The nanobody in this study covered a largely helical surface of a four helix bundle protein, where exposed leucine, methionine and aromatic side chains lay among acidic residues.

Target sequence: MGSASKWSHGGLERKSVNILRLLSELEGCYQLTKYMAFDEDNAILDEMKQKYYKLYFKLSKEEKLNGS

Starting nanobody (VHH), 122 residues: QVQLQESGGGLVQPGGSLTLSCAASGYTDFIFAMGWFRQAPGKENEGVAAILIPIGRITYADSVKGRFTISRDNAKDTVYLRMNSLKPEDTAIYYCASFTYERRTGDNFSYWGQGTQVTVSS

Computed backbone of the complex, before any changes:
């Protein structure tokens, strides 16, 4: 286990929070590529946003159901 | 705060080459994109090249593909635009930009350099 970014330290950080950060960055890239008229990259980003938004929803529900 | 300073612009003949540099300070861990933009007289700002960090892609405007190369030296916080086979229509002010995500607030920010003039003329 060599990655400093992959640990449960006291159990405070949720996977859904990490996905929310990624969604914010993808949204930024999506708006940027839309502004630049880079249609292929813009379409890829739209698909990734949809995929990770669904994952965010799923993980958020699971974390609430598994809450102590 | 991110501060950006471009350099390397100038006057060059058609078919020539230039390399633009963008020195940055105050970078954070949350940069999600970096790019070069240009504005020619009487035209709107247009994107030239970008590094899209979350998806690991480098992308270019169709008009510069095969002629321009964007790169980043993470150790020196510097972004480059190597421009080859320059044409008169590449004449513009070139701007470096950095795009960040602020984890604490959730806000996206853009930071822009002052620009550097590139003139391609015989």
């Amino acid at each position: 286990m060599g990655s400093a970014s992959k640990w449960s330290h006291g159990g405070l950080e949720r996977k859904s929070v990490n996905i929310l950060r990624l969604l914010s960055e993808l949204e930024g890239c999506y708006q940027l590529t839309k502004y630049m008229a880079f249609d292929e990259d813009n379409a890829i980003l739209d698909e990734m946003k949809q995929k990770y938004y669904k994952l965010y929803f799923k993980l958020s529900k699971e974390e609430k159901l598994n809450g102590s | 705060q991110v501060q950006l300073q471009e350099s390397g612009g100038g006057l060059v003949q058609p078919g020539g080459s230039l390399t633009l540099s963008c020195a940055a300070s105050g970078y954070t861990d949350f940069i999600f994109a970096m790019g070069w933009f240009r504005q020619a007289p009487g035209k709107e700002n247009e994107g030239v090249a970008a590094i899209l960090i979350p998806i690991g892609r480098i992308t270019y405007a169709d008009s510069v593909k095969g002629r321009f190369t964007i790169s980043r030296d993470n150790a020196k916080d510097t972004v480059y635009l190597r421009m080859n086979s320059l044409k008169p229509e590449d004449t513009a002010i070139y701007y470096c930009a950095s795009f960040t995500y602020e984890r604490r607030t959730g806000d996206n920010f853009s930071y822009w350099g002052q620009g550097t003039q590139v003139t391609v003329s015989s």

Every structure and every effect on binding described here was predicted by computation, and none was measured. Numbering runs sequentially along each chain, without an antibody scheme. Substitutions always refer to the binder, and each design was built on and compared with the best so far, the incumbent.

## Design 1: A33Y + F99M

A33 in CDR1 grazed the target's L32, while F99 in CDR3 packed against it. The calculation strongly disfavored the pair, and no reliable binding pose emerged. Tyrosine may have crowded the interface, but the two effects could not be separated.

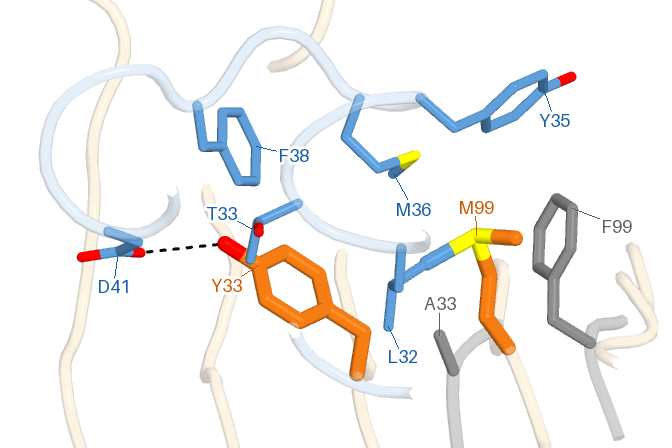
A33Y + F99M near target L32, Y35 and M36, with old side chains gray, new ones orange and target residues blue. Only one of the repeated predictions is pictured each time, with dashes for its possible hydrogen bonds; only those that persist from model to model count as bonds in the text.

## Design 2: F32M + N108D

F32 in CDR1 lay against target E25, G28 and C29, and N108 in CDR3 brushed S24 and G28. This design was also strongly disfavored and could not be placed with confidence. Losing a flat ring or adding negative charge near an acidic surface might have contributed.

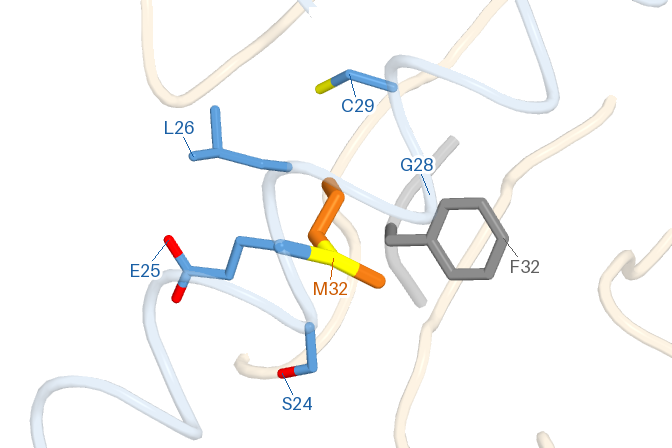
F32M beside target E25, G28 and C29.

## Design 3: R103L

R103 in CDR3 sat near the target's R21, bringing like charges together. Leucine left the prediction essentially unchanged, and the incumbent stayed. L103 packed against R21, so the repulsion it removed was perhaps a minor cost.

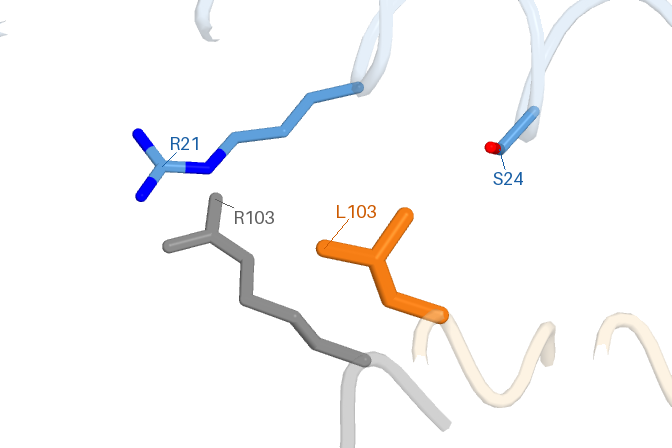
R103L near target R21 and S24, with the old binder overlaid on the new pose.

## Design 4: L52Y

L52 in CDR2 packed against target C29, T33 and D41. The calculation came out heavily against tyrosine and found no dependable pose. A large, rigid ring probably did not fit the space leucine had filled.

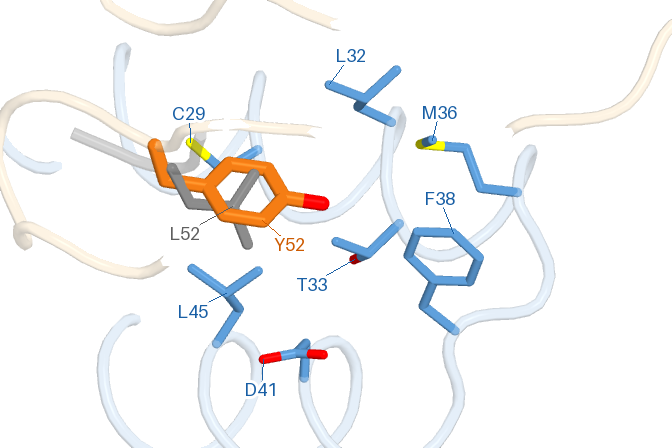
L52Y among target C29, T33 and D41, with the variant overlaid on the earlier pose.

## Design 5: F32L

Here the ring resting on target E25, G28 and C29 was replaced on its own. Leucine was strongly disfavored, and the pose became uncertain. Hydrophobicity alone was evidently not enough, and a branched chain may have fitted poorly against the helix.

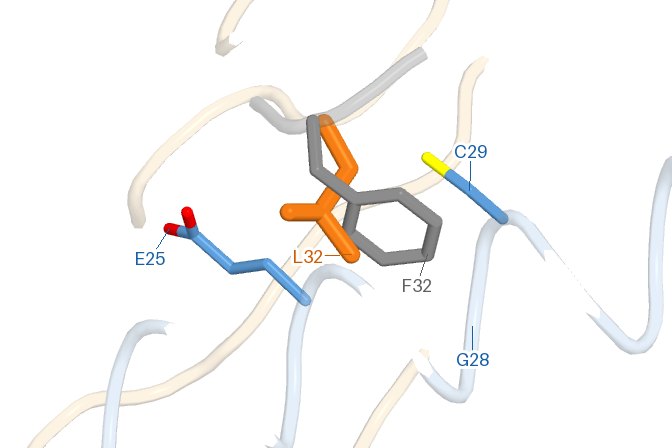
F32L beside target E25, G28 and C29, with the variant overlaid on the earlier pose.

## Design 6: F32V + N108S

Smaller residues replaced both F32, on target E25, G28 and C29, and N108, at the fringe of S24 and G28. The calculation disfavored the combination. With no trustworthy pose, neither substitution could be singled out.

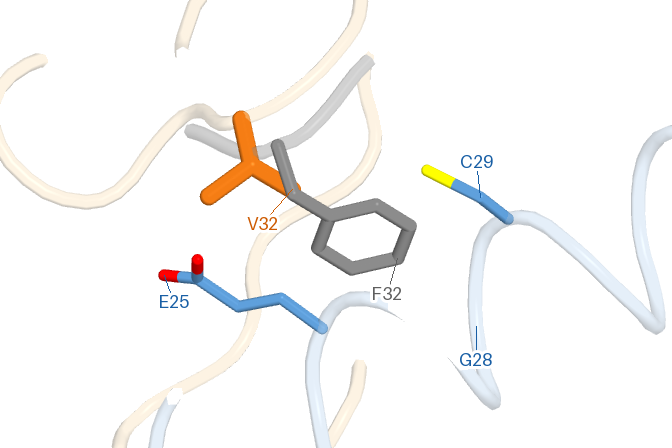
F32V beside target E25, G28 and C29, with the variant overlaid on the earlier pose.

## Design 7: F32S

Serine replaced the same ring over target E25, G28 and C29. The calculation favored it, and this design became the incumbent.

S32 touched only E25, but the binder's A33 now packed on target C29 and L32, and its A50 also reached L32. The binder's I55 lost target L45. A small polar residue may have let its neighbors settle closer to the helix, which would show how a substitution can act through surrounding positions.

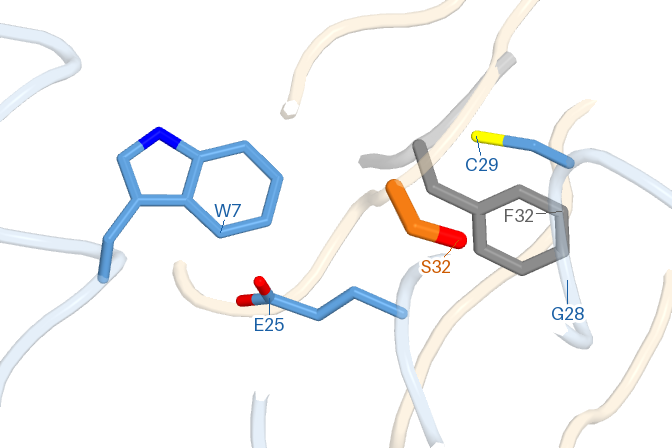
F32S near target E25, G28 and C29.

## Design 8: G35V

The binder's G35, in CDR1, made only glancing contact with target L32 and M36. Valine was strongly disfavored.

It did pack on both residues, and binder L52 and I55 picked up target D41 and L45. However, binder A33 lost target C29 and L32, and framework F37 lost L32 as well. The added bulk probably wedged the surfaces apart where glycine had left room.

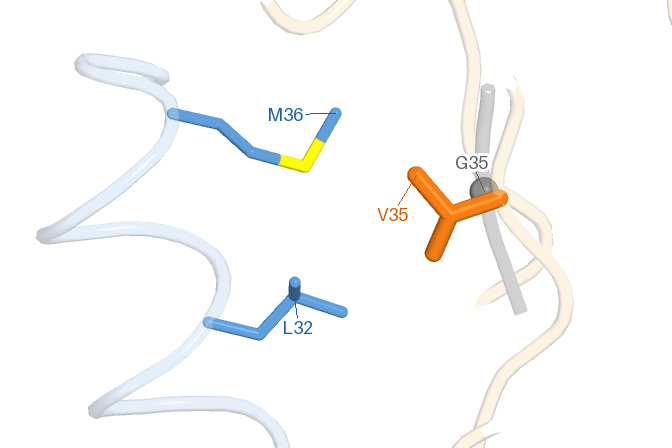
G35V facing target L32 and M36.

## Design 9: D29N

The binder's D29, in CDR1, had no consistent contact with the target. The calculation was indifferent to asparagine, and the substitution was not kept. N29 found no steady partner either, suggesting that charge mattered little here.

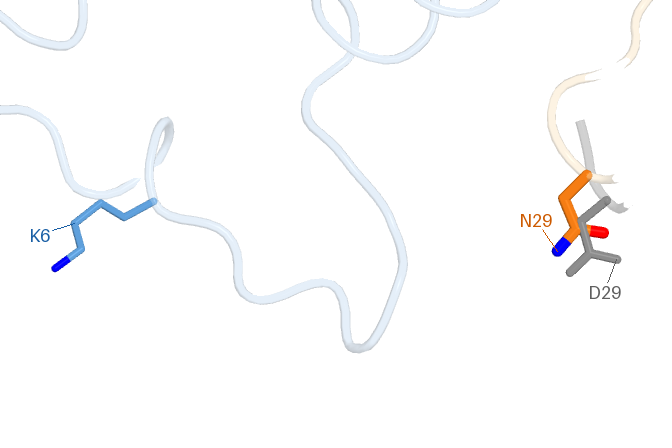
D29N with target K6.

## Design 10: L52M

In the incumbent, L52 rested on target C29 and T33. Methionine was neither favored nor disfavored, so leucine stayed. M52 held the same contacts, presumably because a flexible chain of similar size could adapt where tyrosine could not.

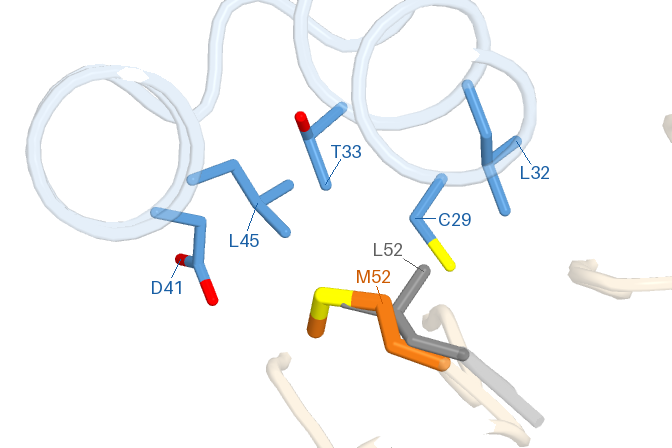
L52M near target C29, T33 and D41.

## Design 11: F30L + S32A

F30 in CDR1 had no steady target contact by this stage, and S32 touched target E25. Together the substitutions were disfavored.

L30 remained unengaged, while A32 packed on E25 and G28. In CDR3, F99 lost target G28, and N108 lost a hydrogen bond to the backbone of target S24. Removing the serine hydroxyl or altering the shape of CDR1 could have disturbed that neighboring loop.

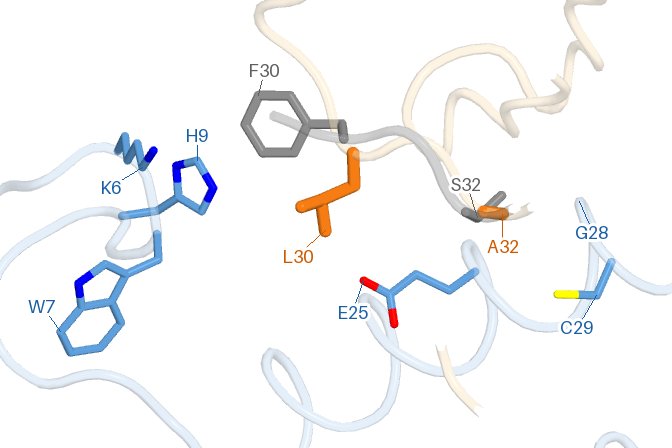
F30L + S32A with target W7, E25, G28 and C29.

## Design 12: T59S + Y101H

T59 in CDR2 packed on target F38 and D41 and hydrogen-bonded to D41. Y101 in CDR3 lay against target S24. Favored by the calculation, the pair was carried into a new incumbent.

S59 kept the F38 contact and the hydrogen bond. H101 packed on target S24 and E27 and formed a backbone hydrogen bond with S24. Elsewhere, binder S32 bonded to the backbone of target E25, R103 reached L20, and N108 reached Q31, although N108 gave up its S24 bond and F99 left G28. The smaller side chains may have allowed a better polar fit, but neither was tested alone.

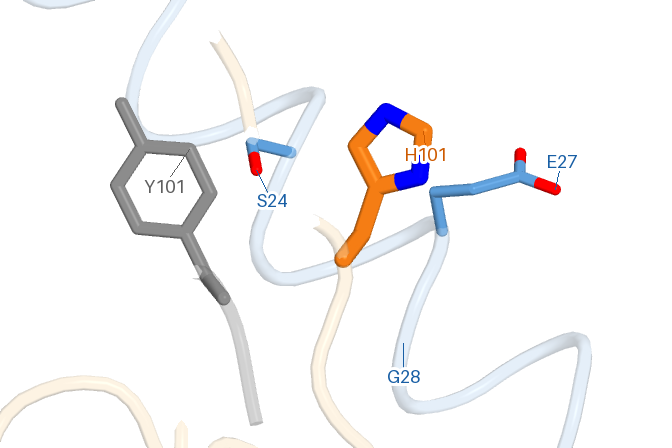
Y101H near target S24, E27 and G28, with the old binder overlaid on the new pose.

## Design 13: S32F

This reversion replaced a serine that packed on target E25 and bonded to its backbone. The calculation saw little difference, and serine was retained.

F32 again covered E25, G28 and C29, while binder L52, I55 and R57 gained target D41, L45 and I44, respectively. Binder A33 lost target C29 and L32, and A50 lost L32. The two arrangements appeared to offset each other, so serine's earlier advantage seemed to depend on the rest of the sequence.

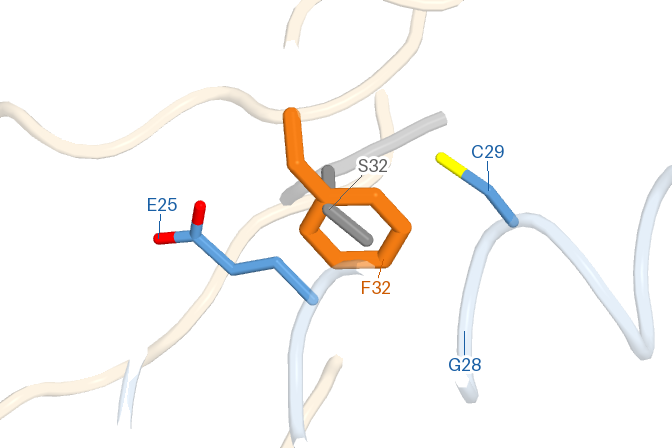
S32F beside target E25, G28 and C29.

## Design 14: I55Y

I55 in CDR2 packed against the target's M48. Tyrosine was disfavored by a wide margin. Yet Y55 kept M48 and added target L26, and binder L52 gained target L45. These contacts did not explain the result, although a bulky ring with a hydroxyl may have suited this hydrophobic patch poorly.

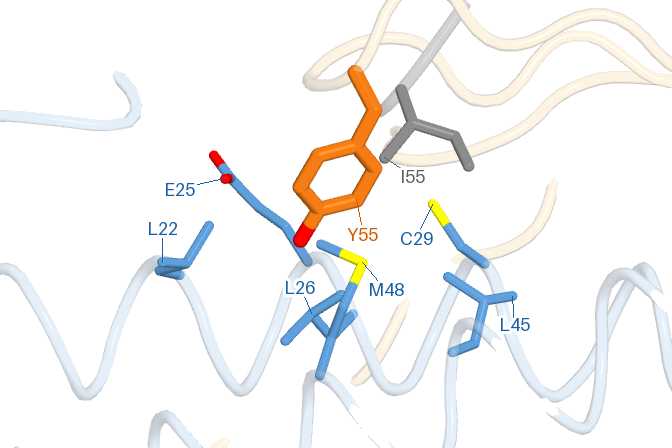
I55Y among target L26, L45 and M48.

## Design 15: F99P

F99 lay across target Q31, L32 and Y35. The calculation favored proline, which joined the incumbent.

P99 packed on target G28 and L32. Binder F109 gained target Q31, and L52 and I55 regained D41 and L45, while A33 and A50 lost L32 and H101 lost E27. Proline restricts the backbone, so it may have steadied CDR3 while leaving room for F109.

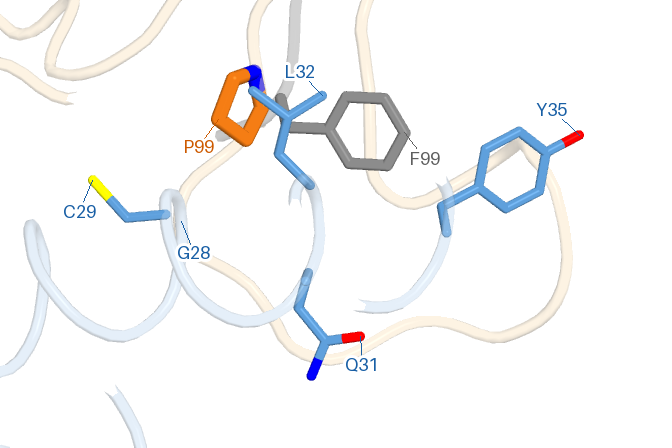
F99P near target G28, Q31, L32 and Y35.

## Design 16: S32N + R57V

S32 packed on target E25 and bonded to its backbone. R57 in CDR2 formed a salt bridge with target D41 and packed on I44. The calculation strongly disfavored this pair, leaving the incumbent in place.

N32 touched E25 without the hydrogen bond, and V57 hardly reached D41. Binder L52 also lost D41, and framework A61 lost target F38. The missing salt bridge was a plausible cause, but its share could not be isolated.

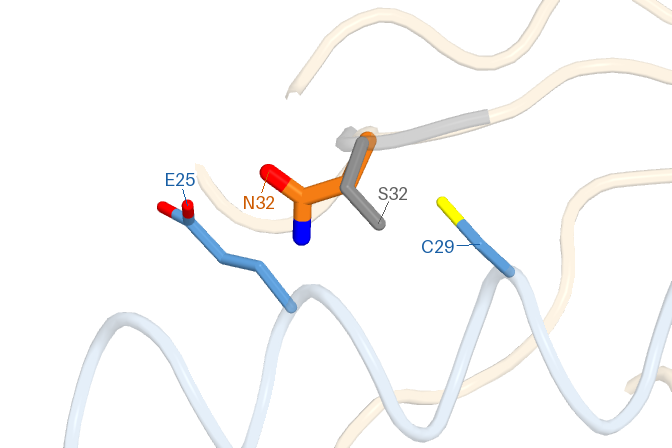
S32N beside target E25 and C29.

## The resulting binder

The best design was design 15, carrying F32S + T59S + F99P + Y101H. The calculation strongly favored it over the starting nanobody, with moderate confidence in the modelled interface.

Final sequence: QVQLQESGGGLVQPGGSLTLSCAASGYTDFISAMGWFRQAPGKENEGVAAILIPIGRISYADSVKGRFTISRDNAKDTVYLRMNSLKPEDTAIYYCASPTHERRTGDNFSYWGQGTQVTVSS

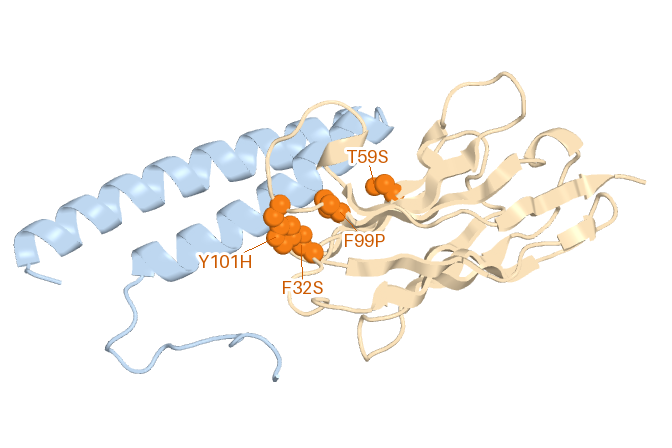
The final complex, with the target pale blue, the binder pale orange and side chains that differ from the start as orange spheres.

## What this target wanted

The predictions favored hydrophobic cover for target L32, Y35, M36 and F38, supplied by binder F37, A50, A61, P99, F109 and W112. Of these, only position 99 was varied, and proline was preferred to phenylalanine. Glycine at binder position 35 appeared to leave necessary room.

In CDR2, the calculation favored leucine or methionine at 52, against target C29 and T33, and isoleucine at 55, against L45 and M48. The best design met target D41 with an arginine at 57 and a hydroxyl at 59. Along the helix bearing target S24 and E25, it placed hydrogen-bonding residues: histidine at 101 and serine at 32, where phenylalanine was a comparable alternative once T59S + Y101H was present.

The predictions argued against tyrosine at 52 or 55, valine at 35 and leucine at 32, and, less directly, against removing R57. Neutralizing D29 or R103 brought no predicted gain in binding. Overall, compact side chains that fitted the surface tended to fare better than added bulk, even when that bulk made new contacts.